The target is a protein called Excise, and the sequence used here may be just one domain of it. The site is mostly a helical surface that mixes nonpolar and polar side chains, with an arginine contributed by a loop.

Target sequence: MPARSDESSTTADEITVSKAATLYDVSKRTLQALAVSGRIPARLVGKTYLLDHQAVRLYAQARQATRDLNDYAQAAS

The binder is a helical minibinder of 86 residues.

Starting sequence: SNEEERVKRYLKIGEEVGKKGTKALRRFLVKLLKKFGEKRAAKLLKKLPEKYVEAFAKEAKFLETLIKYIVSGEAEIFFELLAELQ

All structures and outcomes here are computed rather than measured, so any verdict on binding is a prediction drawn from a modelled interface. A script chooses the mutations, always in the binder, and each variant is compared with the best design so far, called the reference.

At the start, binder helix 4 and the loop after it meet target Leu69, Asn70, Tyr72 and Ala73. Helix 5 reaches from target Tyr72 back to Leu58, while helix 6 runs along target residues 59 to 70 and also reaches target Arg39.

## Variant 1: positions 78 and 85

This variant has asparagine in place of Phe78 and tyrosine in place of Leu85, both in helix 6. Phe78 rests against target Thr66 and Leu69, and Leu85 against target Thr66, Arg67 and Asn70.

The modelled interface deteriorates sharply, and the binder can no longer be placed reliably. Losing the nonpolar ring at 78 is a plausible cause, though the mutations cannot be separated.

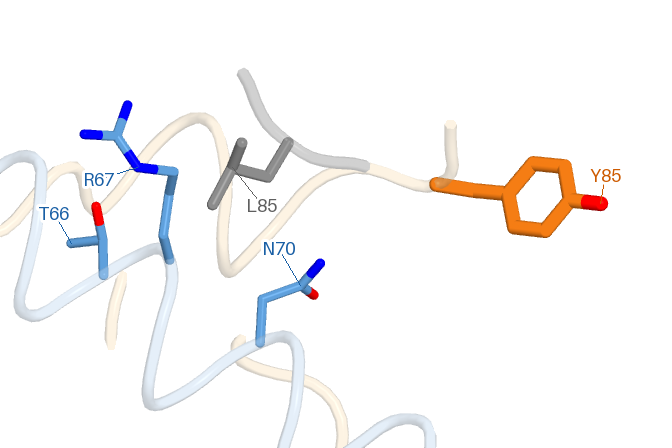
Tyrosine in place of Leu85, overlaid on the reference's pose near target Thr66, Arg67 and Asn70, with the old side chain gray, the new one orange and target residues blue. Here and below, any dashes link polar atoms that lie close in one sampled model; the discussion ignores those that don't recur across predictions.

## Variant 2: positions 3 and 59

Tryptophan goes in place of Glu3, which has no lasting target contact, and tyrosine in place of Glu59, a loop residue that lies against target Tyr72 and hydrogen-bonds to it.

The modelled interface deteriorates. Trp3 stays off the target, the new tyrosine only grazes target Tyr72, and binder Ala55 loses its contact with that ring. A bulky residue may fit this loop poorly.

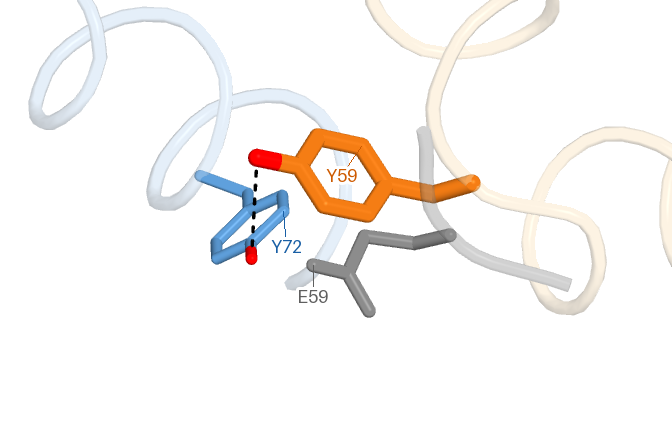
Tyrosine in place of Glu59, beside target Tyr72.

## Variant 3: positions 74 and 82

Helix 6 takes phenylalanine in place of Glu74, which just brushes target Leu58, and serine in place of Leu82, which covers target Thr66 and Leu69.

A large deterioration of the modelled interface follows. Phe74 settles onto target Leu58, but Ser82 hardly reaches leucine's partners, and binder Phe78 loses target Thr66. Serine probably leaves a gap in the nonpolar packing.

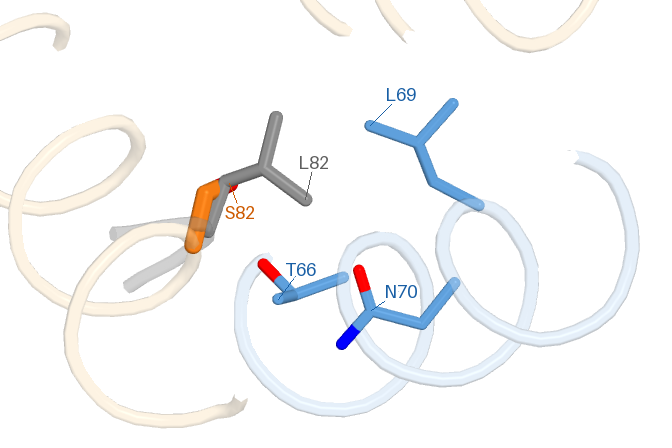
Serine in place of Leu82, with target Thr66, Leu69 and Asn70.

## Variant 4: positions 38 and 74

Here aspartate stands in place of Glu38, a loop residue without a steady target partner, and histidine in place of Glu74, at the fringe of target Leu58.

The modelled interface improves, and both mutations enter the reference. His74 lies against target Leu58, while Asp38 remains off the interface. Histidine is the likelier contributor, since a ring may suit a leucine neighbour better than a carboxylate does.

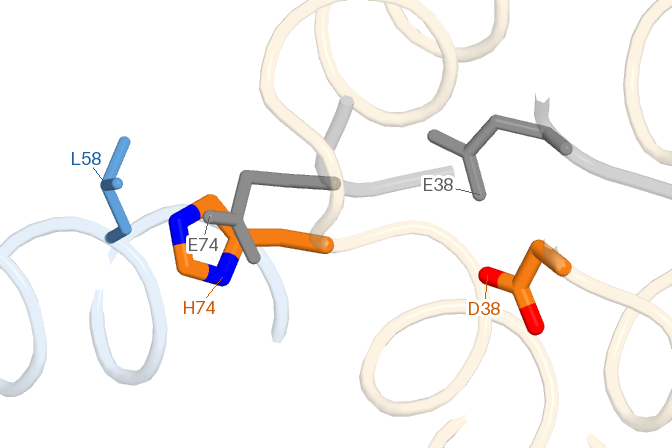
Histidine in place of Glu74 and aspartate in place of Glu38, with target Leu58.

## Variant 5: positions 44 and 59

The mutations are tyrosine in place of Leu44, off the interface in helix 3, and asparagine in place of Glu59, the hydrogen-bond partner of target Tyr72.

The modelled interface holds about level, so the reference stays. Tyr44 finds no partner and Asn59 only skims target Tyr72. The hydrogen bond appears dispensable here, so its loss alone is unlikely to explain variant 2.

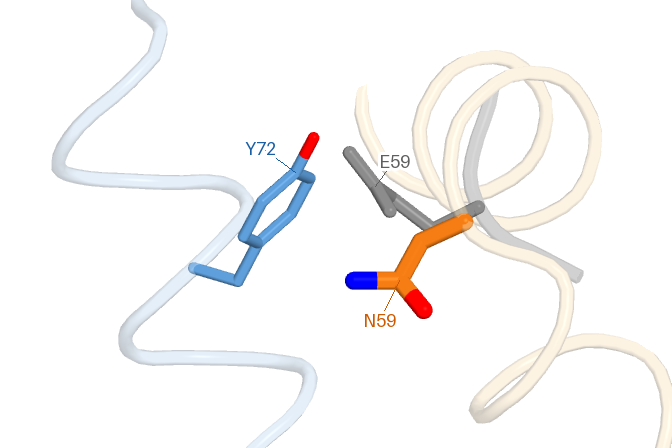
Asparagine in place of Glu59, beside target Tyr72.

## Variant 6: positions 51 and 55

Helix 4 receives glutamine in place of Lys51, which leans on target Ala73, and isoleucine in place of Ala55, which meets target Tyr72.

Overall the modelled interface is little changed, and neither mutation is kept. Ile55 spans target Leu69, Tyr72 and Ala73, but Gln51 scarcely reaches that alanine and binder Tyr52 stops packing against target Asn70. Gains and losses may cancel.

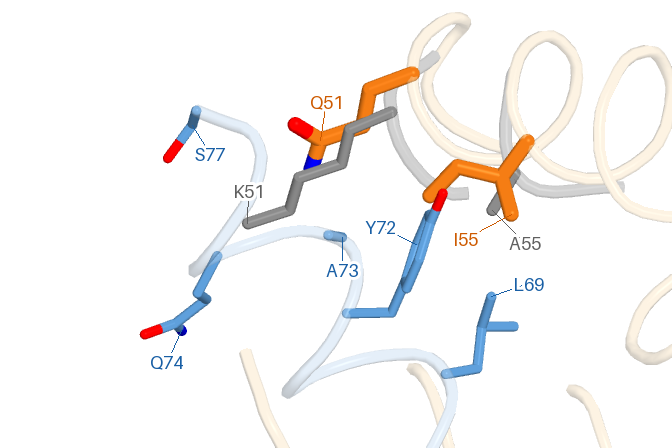
Isoleucine in place of Ala55 and glutamine in place of Lys51, with target Leu69, Tyr72, Ala73, Gln74 and Ser77.

## Variant 7: positions 59 and 80

Tyrosine in place of Glu59, next to target Tyr72, now comes with tryptophan in place of Glu80, which forms a salt bridge from helix 6 to target Arg39.

The modelled interface deteriorates severely, leaving no dependable pose. The drop exceeds that of variant 2, which shares the tyrosine, suggesting an added cost from trading a charge pair for a bulky ring.

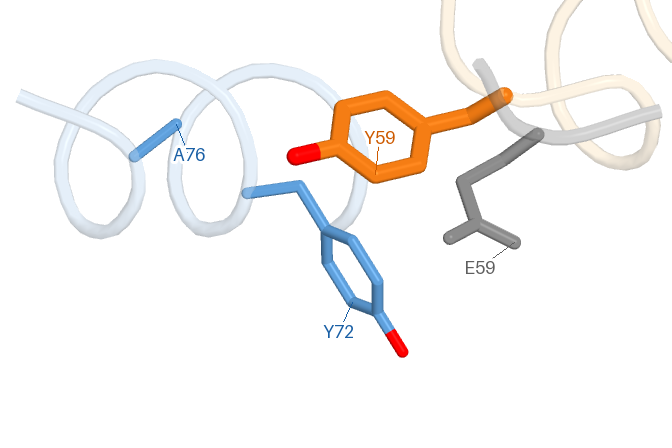
Tyrosine in place of Glu59, with target Tyr72 and Ala76.

## Variant 8: positions 81 and 85

This variant puts serine in place of Leu81, which contacts target Tyr59, Ala62, Arg63 and Thr66, and lysine in place of Leu85, which contacts target Thr66, Arg67 and Asn70.

The modelled interface comes out about the same, and the reference stands. Ser81 retains target Ala62 and Thr66, while Lys85 merely brushes target Asn70. Despite their broad contacts, these leucines seem replaceable.

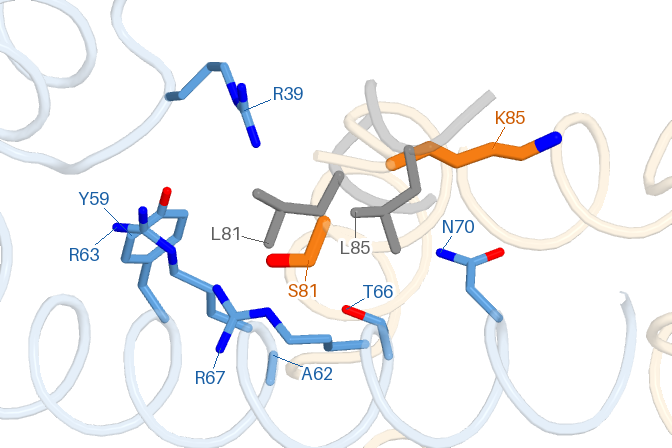
Serine in place of Leu81 and lysine in place of Leu85, with target Tyr59, Ala62, Arg63, Thr66, Arg67 and Asn70.

## Variant 9: positions 77 and 81

Valine goes in place of Ile77 and threonine in place of Leu81. Both old residues press on target Tyr59, and Leu81 also meets target Ala62, Arg63 and Thr66.

The modelled interface improves, making this the reference. Val77 lightly touches target Leu58, Tyr59 and Ala62, and Thr81 sits against target Ala62 and Arg63. Binder Glu84 gains packing and a hydrogen bond with target Tyr59. The smaller pair may make room for it, although serine at 81 brings no such gain in variant 8.

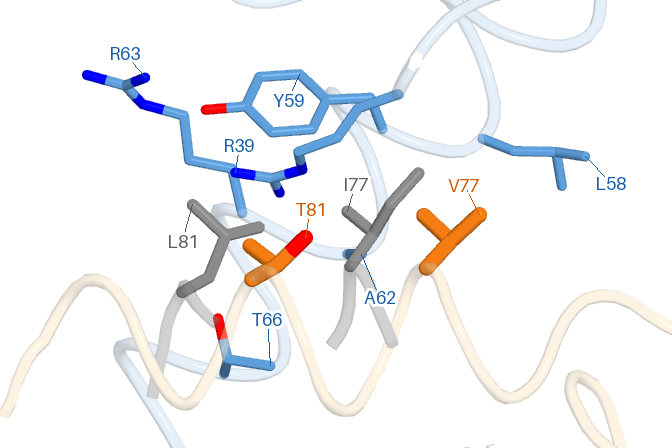
Threonine in place of Leu81 and valine in place of Ile77, with target Arg39, Leu58, Tyr59, Ala62, Arg63 and Thr66.

## Variant 10: positions 51 and 69

Alanine in place of Lys51, which touches target Ala73, accompanies valine in place of Tyr69. From helix 5, that tyrosine lies on target Ala62 and hydrogen-bonds to the backbone of target Leu58 and Ala62.

The modelled interface deteriorates greatly, with no trustworthy placement of the binder. Valine lacks both tyrosine's reach and its hydroxyl, which probably matters, though Ala51 may contribute.

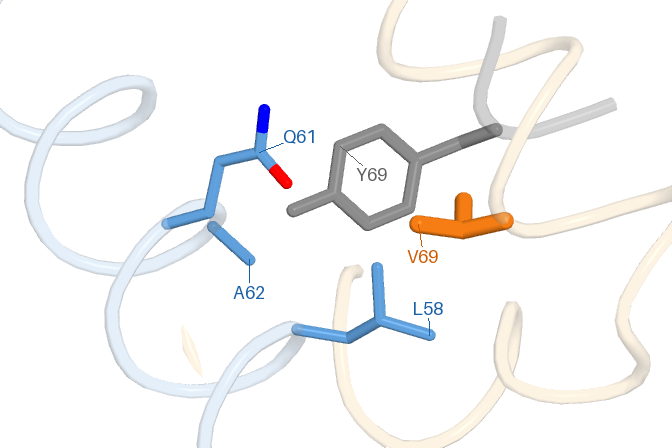
Valine in place of Tyr69, with target Leu58, Gln61 and Ala62.

## Variant 11: positions 78 and 84

Tryptophan stands in place of Phe78, over target Thr66 and Leu69, and aspartate in place of Glu84, which engages target Tyr59 and forms a salt bridge with target Arg39.

The result is a steep deterioration of the modelled interface. Trp78 hydrogen-bonds to target Thr66 but shifts its packing to target Ala62 and Ala65. Asp84 keeps only the salt bridge, and binder Leu85 loses target Asn70. The ring may be too large, the acid too short, or both.

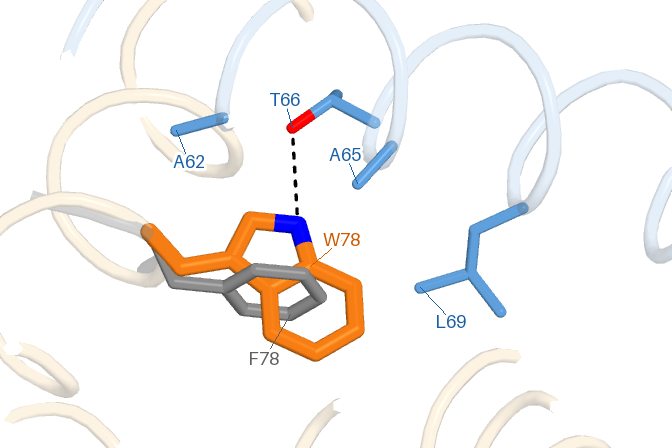
Tryptophan in place of Phe78, with target Ala62, Ala65, Thr66 and Leu69.

## Variant 12: positions 77 and 78

Next come leucine in place of Val77, which skims target Leu58, Tyr59 and Ala62, and glutamine in place of Phe78, the ring on target Thr66 and Leu69.

The modelled interface deteriorates markedly. Leu77 only grazes target Arg39, and Gln78 target Ala62. Binder Thr81, Leu82 and Glu84 each lose packing too, suggesting that the phenyl ring helps seat all of helix 6.

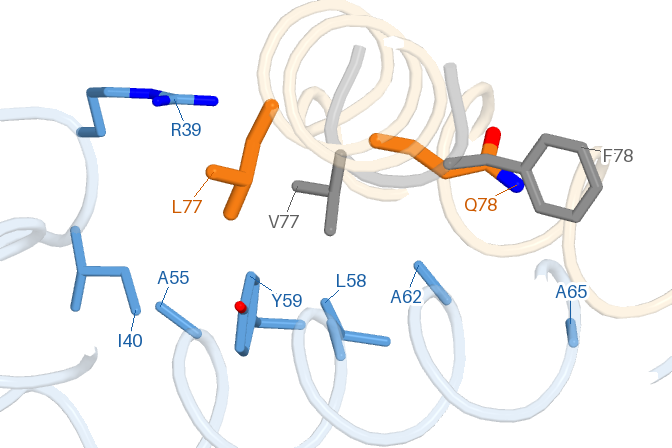
Leucine in place of Val77 and glutamine in place of Phe78, with target Arg39, Leu58, Tyr59, Ala62 and Ala65.

## Variant 13: positions 62 and 80

This variant carries leucine in place of Phe62, which reaches from helix 5 to target Asp68, Leu69 and Tyr72, and alanine in place of Glu80, a charge partner of target Arg39.

The modelled interface deteriorates by a wide margin. Leu62 keeps the same partners, but Ala80 cannot form the salt bridge. Binder Glu59 also loses its hydrogen bond, and binder Leu85 its contact with target Asn70. Either the missing charge or the smaller surface at 62 could be responsible.

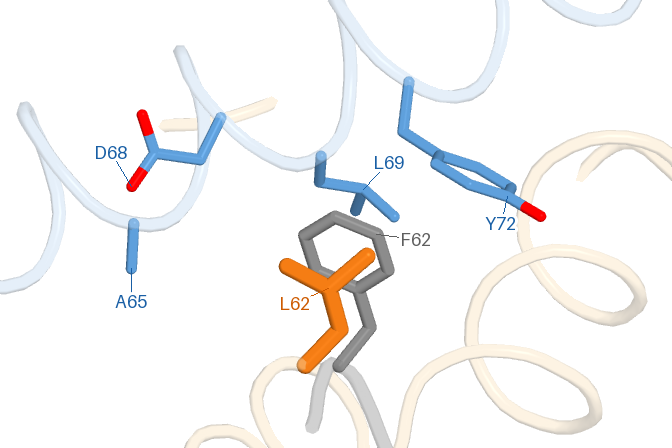
Leucine in place of Phe62, with target Ala65, Asp68, Leu69 and Tyr72.

## Variant 14: positions 65 and 74

Methionine goes in place of Thr65, in helix 5 and just within reach of target Ala65, and glutamate returns in place of His74, which rests on target Leu58.

The modelled interface deteriorates. Met65 packs against target Ala65 and Glu74 still meets target Leu58, but binder Tyr69 loses its hydrogen bond to that leucine's backbone. Histidine's apparent advantage may therefore involve its neighbours as well as its own contact.

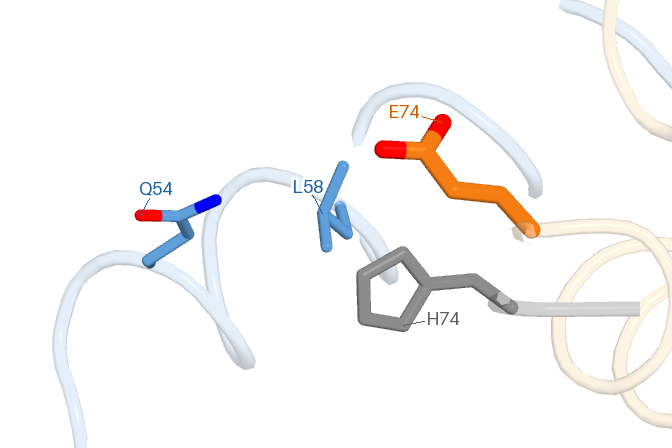
Glutamate in place of His74, with target Gln54 and Leu58.

## Variant 15: positions 55 and 84

Arginine in place of Ala55, which sits against target Tyr72, is paired with aspartate in place of Glu84, the partner of target Arg39 and Tyr59.

Here the modelled interface deteriorates heavily. Arg55 contacts target Leu69 and Tyr72, hydrogen-bonding to the latter's backbone, but binder Glu59 loses that tyrosine and binder Tyr52 its packing with target Asn70. Asp84 again keeps only the salt bridge. Both crowding by arginine and the shorter acid are plausible causes.

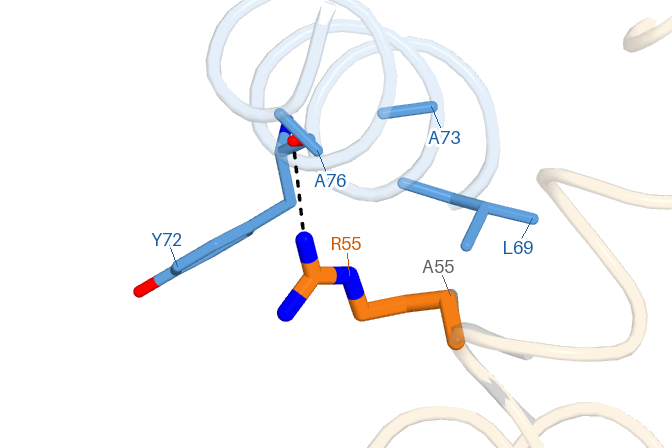
Arginine in place of Ala55, with target Leu69, Tyr72, Ala73 and Ala76.

## Variant 16: positions 56 and 78

The mutations are isoleucine in place of Phe56, in helix 4, and histidine in place of Phe78. Both phenyl rings touch target Leu69, and the second also touches target Thr66.

The modelled interface deteriorates sharply. Ile56 retains its partner, but His78 moves to target Ala65. Binder Thr81 takes over packing with target Tyr59 from binder Glu84, and binder Tyr69 loses its bond to target Leu58. A smaller, more polar ring seems a poor substitute at 78.

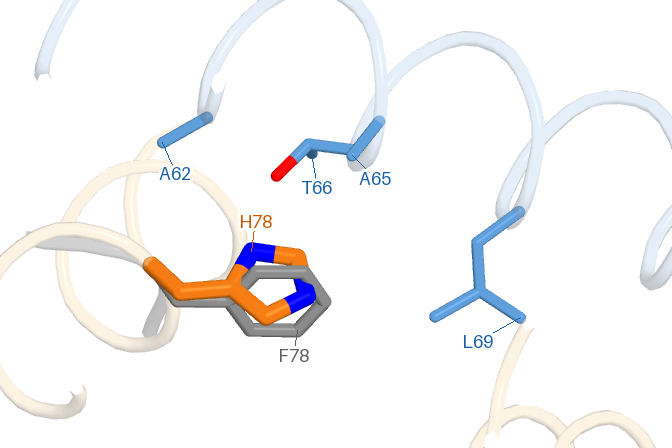
Histidine in place of Phe78, with target Ala62, Ala65, Thr66 and Leu69.

## Variant 17: positions 45 and 81

Isoleucine appears in place of Leu45, off the interface in helix 3, and leucine returns in place of Thr81, which meets target Ala62 and Arg63.

The modelled interface deteriorates. Ile45 makes no lasting contact. Leu81 regains target Tyr59 and Thr66, while binder Glu84 loses its hold on that tyrosine, supporting the idea that leucine obstructs a more useful interaction.

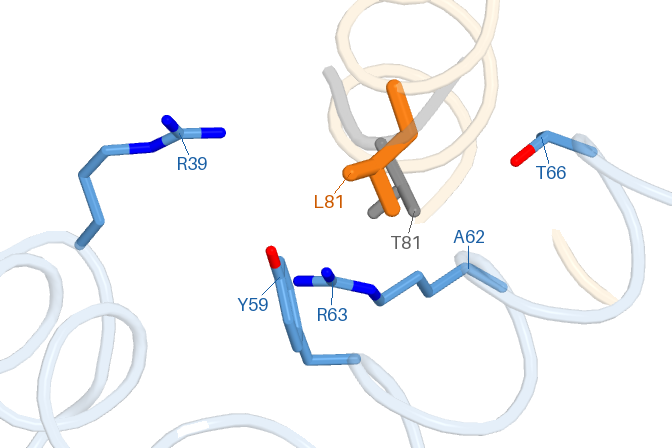
Leucine in place of Thr81, with target Arg39, Tyr59, Ala62, Arg63 and Thr66.

## Variant 18: positions 69 and 82

This variant has phenylalanine in place of Tyr69, which hydrogen-bonds to the target backbone at Leu58 and Ala62, and isoleucine in place of Leu82, over target Thr66 and Leu69.

The modelled interface deteriorates greatly. Phe69 lies against target Leu58, Gln61 and Ala62 without those bonds. Ile82 keeps its partners, but binder Phe78, Glu84 and Leu85 each lose packing. The missing hydroxyl is a likely cause, though isoleucine's branching may also disturb helix 6.

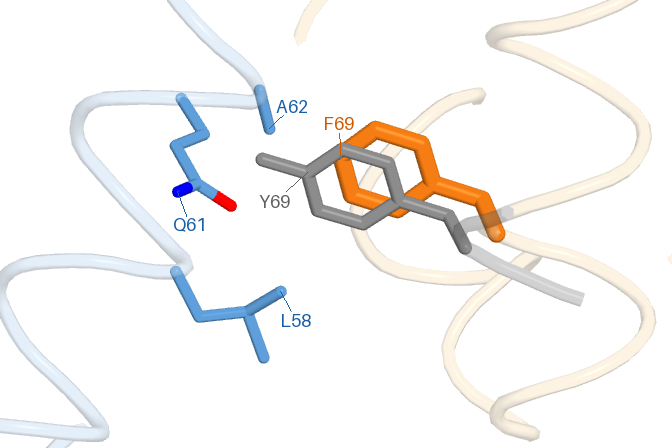
Phenylalanine in place of Tyr69, with target Leu58, Gln61 and Ala62.

## Variant 19: positions 59 and 69

Lysine goes in place of Glu59, which hydrogen-bonds to target Tyr72, and alanine in place of Tyr69, which bonds to the backbone of target Leu58 and Ala62.

The modelled interface deteriorates severely. Lys59 lies against target Tyr72 without bonding, and Ala69 has no steady contact. A new hydrogen bond from binder Gln86 to target Asn70 apparently cannot make up for the lost tyrosine.

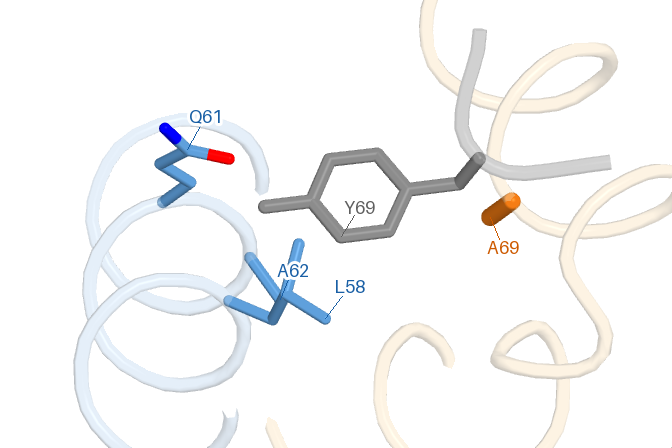
Alanine in place of Tyr69, with target Leu58, Gln61 and Ala62.

## The design and its target

The best design is variant 9, with aspartate in place of Glu38, histidine in place of Glu74, valine in place of Ile77 and threonine in place of Leu81. Its modelled interface is confidently predicted and greatly improved over the start.

Final sequence: SNEEERVKRYLKIGEEVGKKGTKALRRFLVKLLKKFGDKRAAKLLKKLPEKYVEAFAKEAKFLETLIKYIVSGHAEVFFETLAELQ

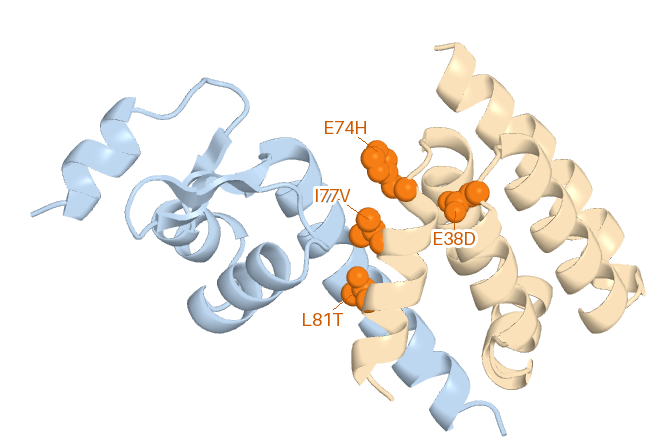
The whole final complex, with the target pale blue, the binder pale orange and side chains that differ from the start as orange spheres.

Because the mutations come in pairs, each position's role is an inference. The predictions favor a nonpolar core over target Thr66 and Leu69, built on binder Phe78 and Leu82 and flanked by binder Tyr52, Phe56 and Phe62. They also favor tyrosine at binder position 69, whose hydroxyl can reach the target backbone.

Around that core, they favor histidine at binder 74 against target Leu58, compact residues at binder 77 and 81, and glutamates at binder 80 and 84 facing target Arg39, the latter long enough to reach target Tyr59 too. Binder positions 51, 55, 59 and 85 tolerate some change. The models argue against replacing binder Phe78 with a polar or larger residue, shrinking Leu82, removing the hydroxyl of Tyr69, neutralizing Glu80, shortening Glu84, or putting arginine at 55 or tyrosine at 59.